Researcher: The target is L-2,4-diaminobutyric acid acetyltransferase from Actinomycetes. Its site combines a partly hydrophobic helical surface, aromatic residues on strands, and loops bearing polar and acidic groups. The binder is a 69-residue, three-helix minibinder.

Target sequence: MTHSADHPSTPDKTAGAASDLDFRPPTMEEGAAMWRIARDSGTLDLNTSYAYLIMARDFAATSRVAVAAGEPVGFVLGYQRPTAPERLFVWQIAVDESQRGRRIAARLLDALLADLPHVTTLETTITADNAASQRLFASFAERHGASHHVGPLLTEAHFPDSGHGAELLHEISELRSDT

Starting binder: MEEVFARLNYEIEQLAARLAAGDLSPKERRRTRRQAFNLIILRYLLHAYRGEANPEDYQKFIDEALALQ

Co-folded model of the target and the binder:
């Protein structure tokens, strides 16, 4: 019990901001918005526009969009492993730059996990030089009391072109281990 | 669903042709490889969920697709 937080002596000036976002499965038509969000982030992980349409249509159940005032402003795309449906792989997560400071990426992950009660392991790949994504998933694991393991999926020896960072597999397990 | 697979195959072929042409910058080549890889994974997942691929081969398929990068 946070006793000092029980007093309304400092009204939460941001209480309305949290209610301005809707988190839901994407529609196929929102694949175009996902493409634009990814493009504008400047990432090398921009897929073809058709890939986003099909991911939005056929993987909607394991994906979420964040919607502000009727406009998509962030997304998470994921799929379950065909042989291990308790394992969710996060393919891509991206947030519109104009929406920084609202913790939208973290809230997308939380919304997705809450809607998939049988998922106990989250996996994703992150390059060693992507500190922001590393912090995002480390914080996610900590907030859920989960185990967080990082290991090589690919090493730089598997990439003959110089400048490619190693891809590390992040495995966040025991997501529902409050037993 | 055959239309989706035909389009996926077409896009994979177009990306492979771009890689084979040899006129991409290092950054463009990396992006094109990743696009092809993700389309190949997407195609496999769609087949697997339709019962048209052996689910026990999933890891083997992922390893082979990664080796193409």
């Amino acid at each position: 019990m946070t006793h000092s937080a029980d007093h309304p002596s400092t009204p939460d000036k941001t209480a309305g901001a949290a209610s301005d976002l809707d988190f839901r499965p994407p529609t196929m038509e929102e694949g175009a918005a996902m493409w634009r969000i990814a493009r504008d982030s400047g990432t090398l992980d921009l897929n073809t526009s058709y890939a986003y349409l099909i991911m939005a249509r056929d993987f909607a159940a394991t994906s979420r969009v964040a919607v502000a005032a009727g406009e998509p402003v962030g997304f998470v795309l994921g799929y379950q492993r065909p042989t291990a449906p308790e394992r969710l792989f996060v393919w891509q997560i991206a947030v519109d730059e104009s929406q920084r400071g609202r913790r939208i990426a973290a809230r997308l992950l939380d919304a997705l996990l809450a809607d998939l009660p049988h998922v106990t392991t989250l996996e994703t790949t992150i390059t060693a030089d992507n500190a922001a994504s590393q912090r995002l998933f480390a914080s996610f694991a900590e907030r859920h009391g989960a185990s967080h393991h990082v290991g090589p999926l690919l090493t730089e020896a598997h990439f003959p072109d110089s400048g490619h960072g190693a891809e590390l597999l992040h495995e966040i397990s025991e997501l529902r281990s409050d037993t | 669903m055959e239309e989706v697979f035909a389009r996926l195959n077409y896009e994979i072929e177009q990306l492979a042709a771009r890689l084979a042409a040899g006129d991409l910058s290092p950054k463009e080549r990396r992006r094109t490889r990743r696009q092809a890889f993700n389309l190949i994974i997407l195609r496999y997942l769609l087949h697997a969920y339709r019962g048209e691929a052996n689910p026990e081969d999933y890891q083997k398929f992922i390893d082979e697709a990664l080796a193409l990068q």

Modeller: Every structure and binding change here is computed, not measured. Each trial makes substitutions in the working design, the best binder so far.

Researcher: The first trial makes Tyr49 to Met, Arg50 to Pro and Gly51 to Pro. Only Tyr49 has steady contacts, resting on target Phe59 and Pro82 and hydrogen-bonding to the backbone of target Gln80. What happens?

Modeller: Predicted affinity falls sharply. The binder sits differently, with Met49 grazing target Phe59 and Pro50 against target Asp58. Adjacent prolines probably distort the end of helix 2.

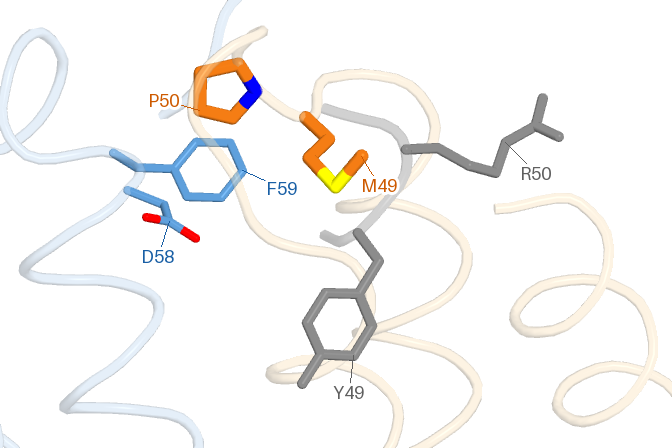
Tyr49 to Met and Arg50 to Pro near target Asp58 and Phe59, with the old binder overlaid on the new pose, old side chains gray, new ones orange and target residues blue. The close-ups each come from a single predicted structure, whose polar contacts are dashed; some don't hold up in repeat predictions, and the text doesn't count them.

Researcher: What about Leu15 to His, Arg34 to Val and Pro55 to His? Arg34 forms salt bridges with target Asp45 and Glu167, and Pro55 touches target Thr83.

Modeller: Predicted affinity is about level, so the starting design stays. Val34 lies against target Asp45, His15 brushes target Thr48, and His55 loses contact. The salt bridges seem dispensable.

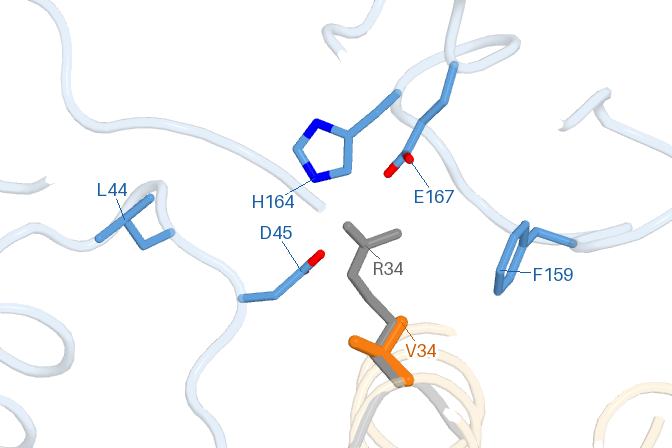
Arg34 to Val near target Asp45 and Glu167.

Researcher: Take Gln35 to Asp, Pro55 to Leu and Glu56 to His. Gln35, in helix 2, hydrogen-bonds to the backbone of target Leu46, while Pro55 meets target Thr83.

Modeller: This comes out far behind in the prediction, with no reliable placement on the target. Aspartate is shorter and cannot donate glutamine's hydrogen bond, which may contribute.

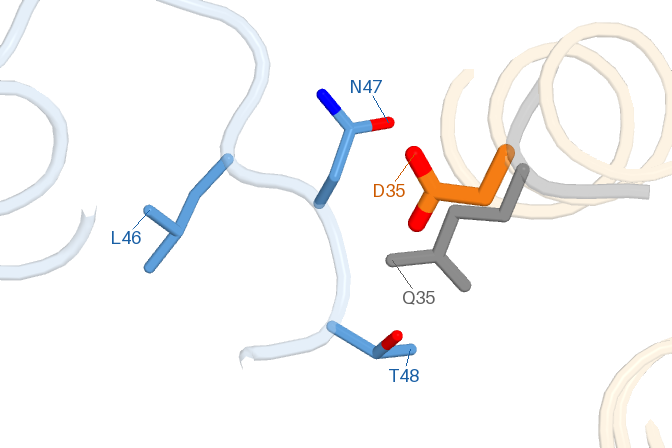
Gln35 to Asp beside target Leu46, Asn47 and Thr48.

Researcher: How do Val4 to Glu, Glu11 to Gln and Leu39 to Met fare? The original residues contact target Ile54, Thr48 and Ala51, respectively.

Modeller: They are expected to reduce affinity greatly. Glu4 gains a salt bridge to target Arg57 but sits near the negative target Asp58. Gln11 keeps the hydrogen bond to target Thr48, and Met39 makes only glancing contact. The new bridge probably cannot repay the lost hydrophobic packing.

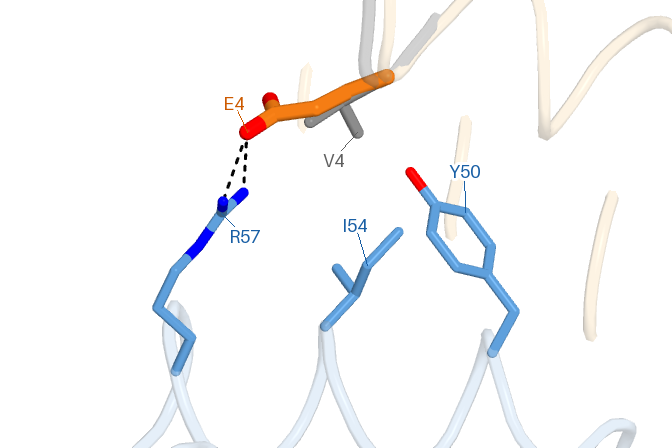
Val4 to Glu near target Tyr50, Ile54 and Arg57.

Researcher: And Ala20 to Arg, Ala48 to Gln and Tyr58 to Phe? Only Ala48 has a steady partner, target Pro82.

Modeller: Predicted affinity falls steeply, and no dependable complex emerges. Glutamine may be too large for alanine's place, though the other substitutions could matter too.

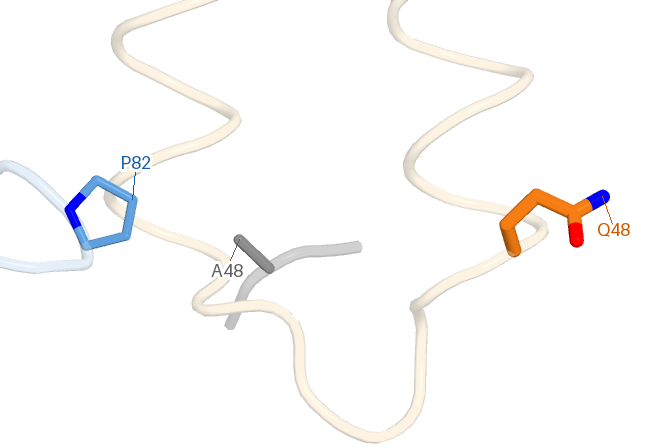
Ala48 to Gln beside target Pro82, with the variant overlaid on the earlier pose.

Researcher: Now Leu42 to Ile, Leu45 to Pro and Tyr49 to Arg, all in helix 2. Each original residue touches target Phe59, and both leucines reach target Trp91.

Modeller: The prediction puts this far behind. Ile42 retains only target Trp91, Pro45 loses target Pro82 and Trp91, and Arg49 bonds to the backbone of target Asp58. Proline is the likeliest culprit, since it interrupts a helix's backbone hydrogen bonds.

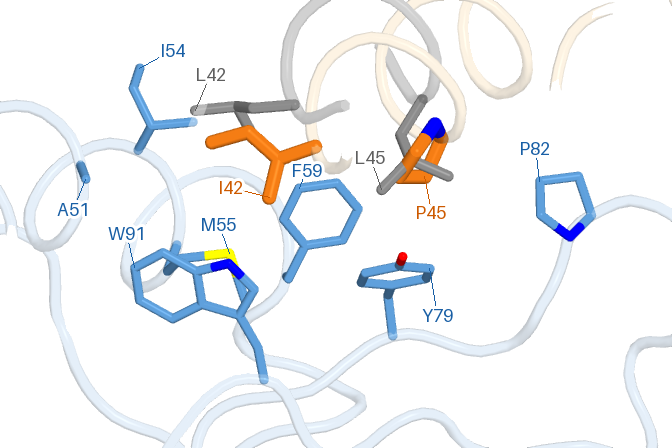
Leu45 to Pro and Leu42 to Ile among target Phe59, Tyr79, Pro82 and Trp91.

Researcher: What of Arg31 to Gln, Arg34 to Asn and Glu52 to Arg? Arg31 bonds to the backbone of target Thr43, Arg34 pairs with target Asp45 and Glu167, and Glu52 lies in a loop without steady contact.

Modeller: Predicted affinity rises, and this becomes the working design. Gln31 and Asn34 touch the target only lightly, and Arg52 has no steady partner. Binder Leu42 adds target Ala51 and Met55, while Glu11 loses its hydrogen bond. Shedding the long arginines may let helix 2 settle more closely, but no single substitution can take the credit.

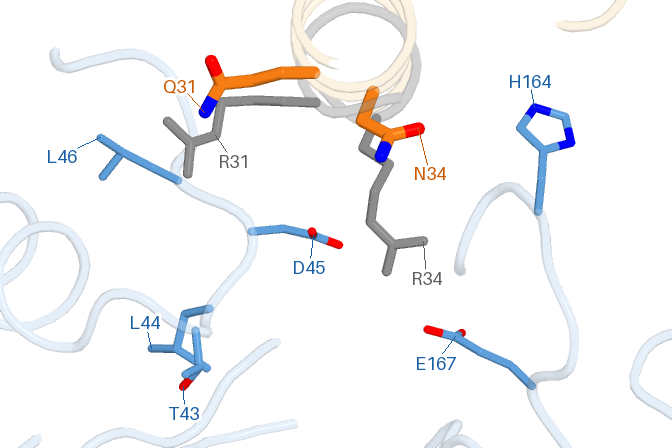
Arg34 to Asn and Arg31 to Gln near target Thr43, Asp45, Leu46 and Glu167.

Researcher: From there, consider Leu42 to Ile, Tyr58 to Trp and Asp63 to Glu. Leu42 now contacts target Ala51, Ile54, Met55, Phe59 and Trp91. The others, in helix 3, have no steady partners.

Modeller: A large fall in affinity is predicted, and the binder's position becomes uncertain. The bulky tryptophan might disturb the binder's own packing, though its effect cannot be separated from isoleucine's.

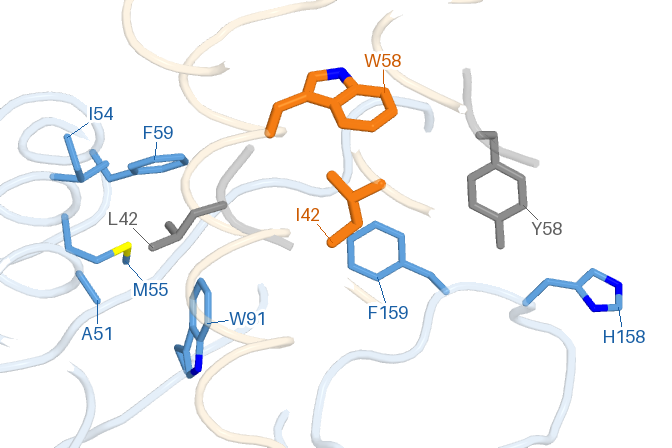
Leu42 to Ile and Tyr58 to Trp overlaid on the earlier pose, with target Met55, Trp91 and Phe159.

Researcher: Suppose Leu42 to Ile comes with Tyr10 to Arg and Leu66 to Ala, at two positions lacking steady target contact?

Modeller: Predicted affinity is essentially unchanged, so these are not carried forward. Ile42 keeps target Ala51, Met55 and Trp91, Ala66 skims target Pro160, and Glu11 regains its bond to target Thr48. Isoleucine looks tolerable here, which casts suspicion on its earlier companions.

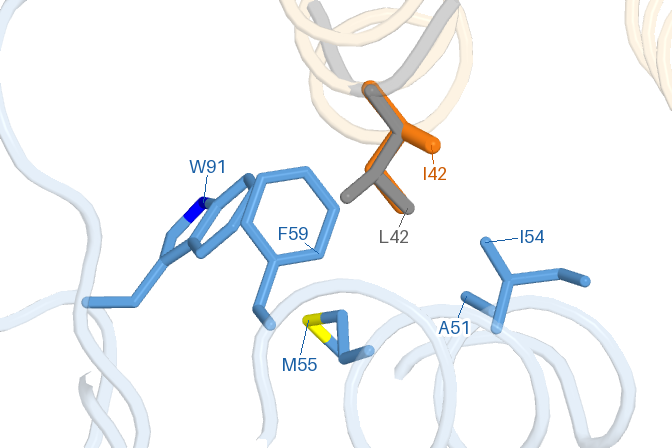
Leu42 to Ile among target Ala51, Ile54, Met55, Phe59 and Trp91.

Researcher: Next come Gln35 to Thr, Asn38 to Tyr and Phe61 to Tyr. Gln35 and Asn38 hydrogen-bond to target Leu46 and Asn47, respectively, and Phe61 leans on target Phe159.

Modeller: These are expected to reduce affinity severely, leaving no trustworthy pose. Replacing both amides probably breaks the hydrogen bonds to that target loop, and Tyr38 may crowd it.

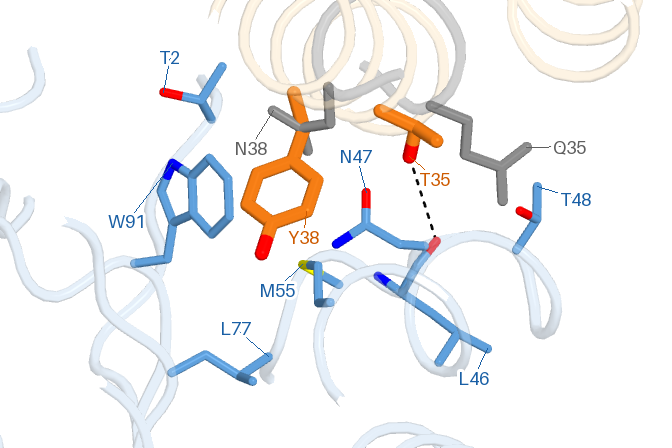
Asn38 to Tyr and Gln35 to Thr near target Leu46, Asn47 and Trp91.

Researcher: How about Val4 to Trp, Glu11 to Leu and Phe37 to Arg? In helix 1, Val4 meets target Ile54 and Glu11 meets target Tyr50. Phe37 has no steady partner.

Modeller: Predicted affinity falls a long way. Without a credible pose, contacts cannot explain why, though tryptophan's bulk or arginine's charge could be responsible.

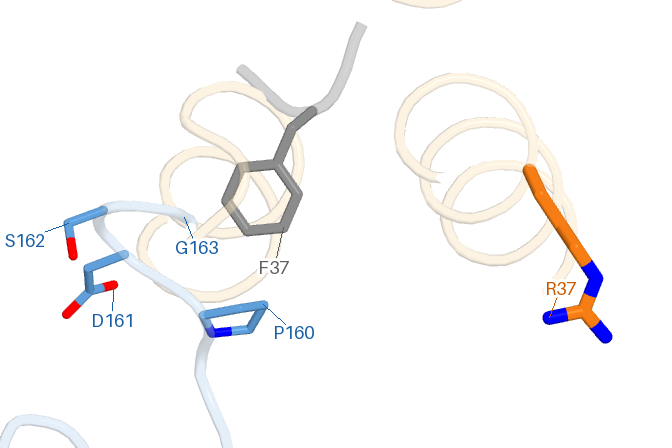
Phe37 to Arg overlaid on the earlier pose, near target Pro160, Asp161 and Ser162.

Researcher: And Glu11 to Tyr, Leu46 to Met and Tyr58 to Ser? Glu11 touches target Tyr50, and binder Leu46 lies against target Asp58 and Phe59.

Modeller: That lands far behind in the prediction. Tyr11 still meets target Tyr50, and Met46 keeps only target Phe59, modest changes for such a loss. Every trial replacing binder Tyr58 fares badly, hinting that it supports the fold, though it never changes alone.

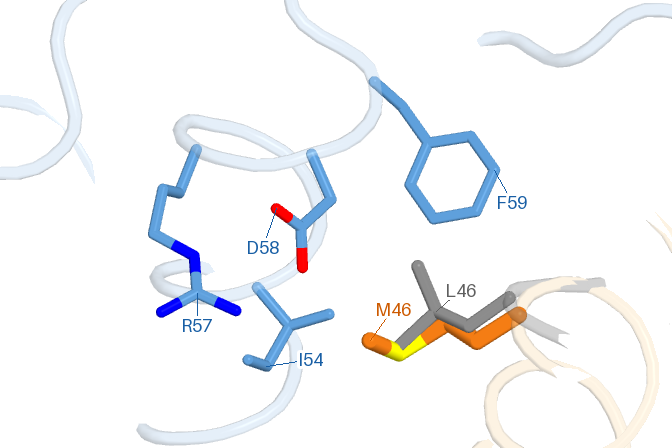
Leu46 to Met beside target Asp58 and Phe59.

Researcher: What follows from Val4 to Phe, Phe37 to Ser and Tyr49 to Met? Val4 contacts target Ile54, and Tyr49 contacts target Phe59, Gln80 and Pro82.

Modeller: Predicted affinity falls. Phe4 reaches target Arg57 as well as Ile54, but Met49 holds only target Phe59. Methionine's inability to replace tyrosine's hydrogen bond may be part of the cost.

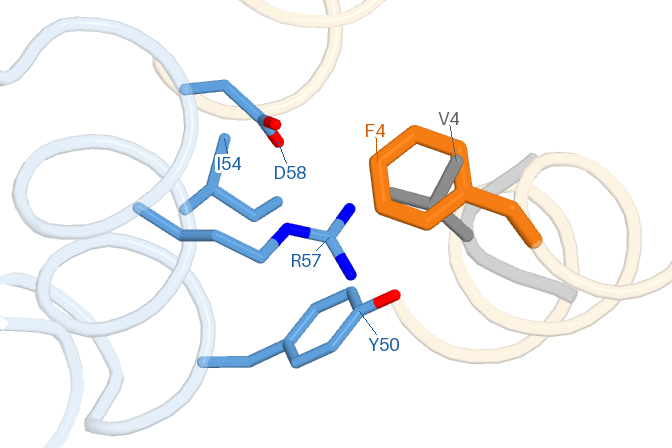
Val4 to Phe near target Ile54 and Arg57.

Researcher: Another trial combines Phe37 to Ser, Tyr49 to Thr and Phe61 to Glu. Tyr49 starts with those same contacts, and Phe61 with target Phe159.

Modeller: Affinity is predicted to fall heavily, with no well-defined complex. Threonine may be too short to reach the target backbone, and Glu61 puts a charge in what was an aromatic contact.

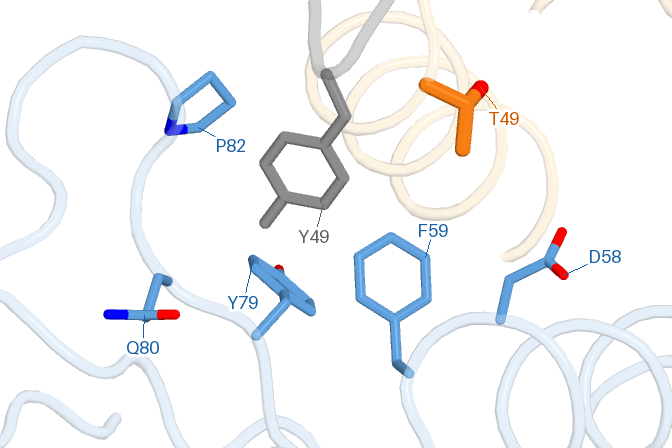
Tyr49 to Thr near target Phe59, Gln80 and Pro82.

Researcher: Then Val4 to Tyr, Leu42 to Asp and Ala48 to Leu? Val4 touches target Ile54, Leu42 the hydrophobic patch around target Met55, and Ala48 target Pro82.

Modeller: This comes out far behind in the prediction and cannot be placed with confidence. Burying aspartate among nonpolar groups is probably costly, and the larger residues may add crowding.

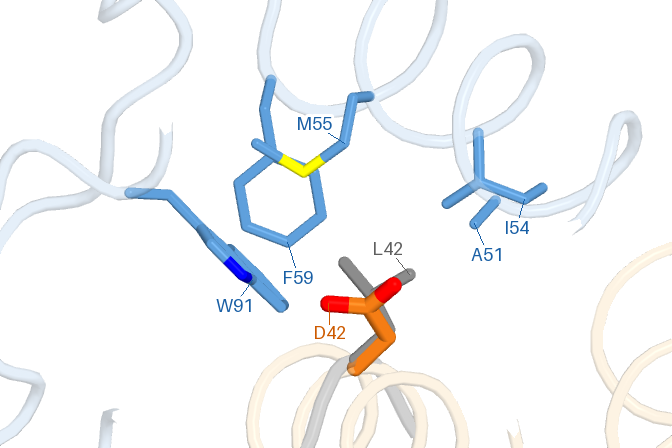
Leu42 to Asp overlaid on the earlier pose, among target Ile54, Met55, Phe59 and Trp91.

Researcher: What about Leu42 to Ile, Tyr49 to Gln and Phe61 to Ala? Leu42 occupies that patch, Tyr49 bonds to the backbone of target Gln80, and Phe61 meets target Phe159.

Modeller: Together they are expected to enhance affinity, and they join the working design. The pose shifts: Ile42 rests on target Ala51, Ile54 and Met55, while Gln49 bonds to the backbone of target Asp58 and still touches target Phe59. Binder Tyr44 gains target Pro82, Ile41 leaves target Trp91, and Ala61 has no steady contact. Since isoleucine brings no gain in its other combinations, the benefit plausibly comes from reseating helix 2 as a whole.

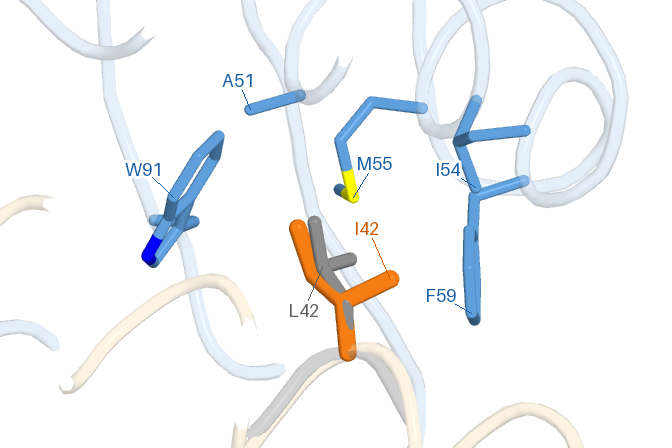
Leu42 to Ile with target Ala51, Ile54, Met55, Phe59 and Trp91.

Researcher: On that design, take Ile42 to Tyr, Gln49 to Glu and Ile62 to Arg. The first two have the contacts just described, and Ile62 has no steady ones.

Modeller: Predicted affinity falls drastically, and no convincing pose remains. Tyrosine may overfill the patch, while glutamate cannot donate glutamine's hydrogen bond and would bring negative charge near target Asp58.

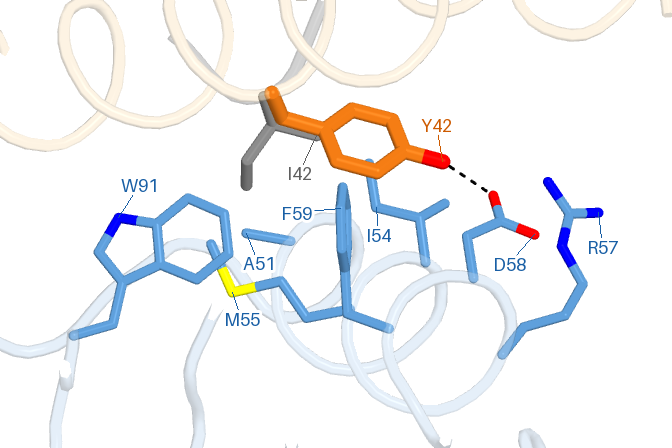
Ile42 to Tyr among target Ala51, Ile54, Met55 and Trp91.

Researcher: And Val4 to Phe, Glu11 to Leu and Arg30 to Asn? The original residues touch target Ile54, Tyr50 and Ser162, respectively.

Modeller: This comes out behind in the prediction. In a shifted pose, Phe4 trades target Ile54 for Tyr50 and Arg57, Leu11 keeps target Tyr50, and Asn30 loses contact. Binder Asn38 also loses its packing against target Asn47. The larger ring may nudge the binder out of place.

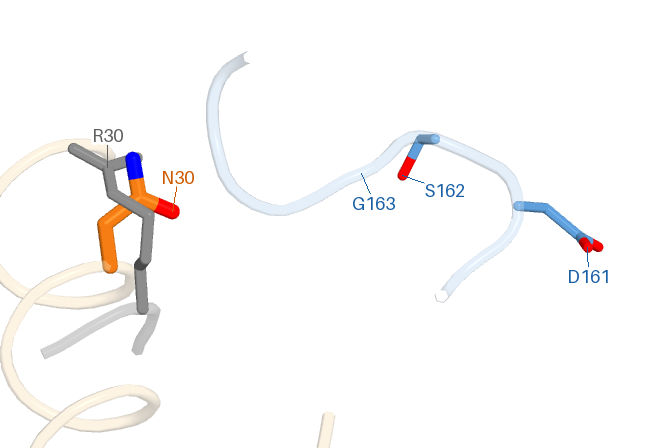
Arg30 to Asn near target Asp161, Ser162 and Gly163.

Researcher: Which design is best overall?

Modeller: The one carrying Arg31 to Gln, Arg34 to Asn, Glu52 to Arg, Leu42 to Ile, Tyr49 to Gln and Phe61 to Ala. It comes out far ahead of the start in the prediction, with a confidently modelled interface.

Final binder: MEEVFARLNYEIEQLAARLAAGDLSPKERRQTRNQAFNLIIIRYLLHAQRGRANPEDYQKAIDEALALQ

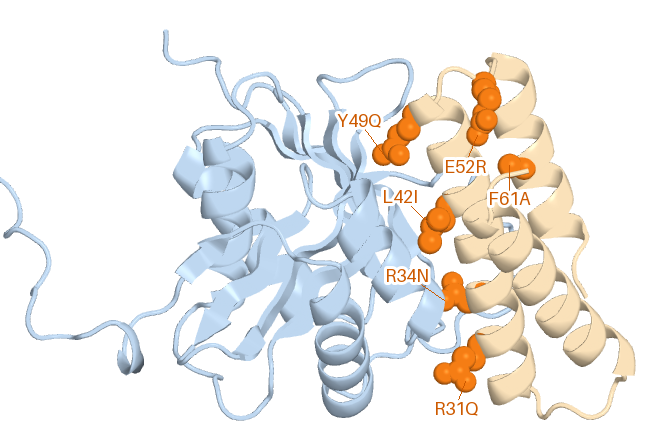
The whole final complex, with the target pale blue, the binder pale orange and side chains that differ from the start as orange spheres.

Researcher: So what does this target want from a binder?

Modeller: The predictions favor an interface carried by helix 2, with an aliphatic middle. Binder Leu39, Ile42, Leu45 and Leu46 cover target Ala51, Ile54, Met55, Phe59 and Tyr79. Neutral amides flank them: Gln35 bonds to the backbone of target Leu46, Asn38 to target Asn47 and Trp91, and Gln49 to the backbone of target Asp58. Compact residues appear to suit the edges, with Val4 on target Ile54 and Ala48 on target Pro82, while Arg7, Leu8 and Glu11 lie against target Tyr50. Salt bridges from binder position 34 seem unnecessary.

Because the substitutions come in groups, the cautions are inferences. The predictions disfavor proline in helix 2, charge or an aromatic ring at binder position 42, bulk at 4 and 48, acids at 35 and 49, and replacing binder Tyr58, even though it makes no steady target contact.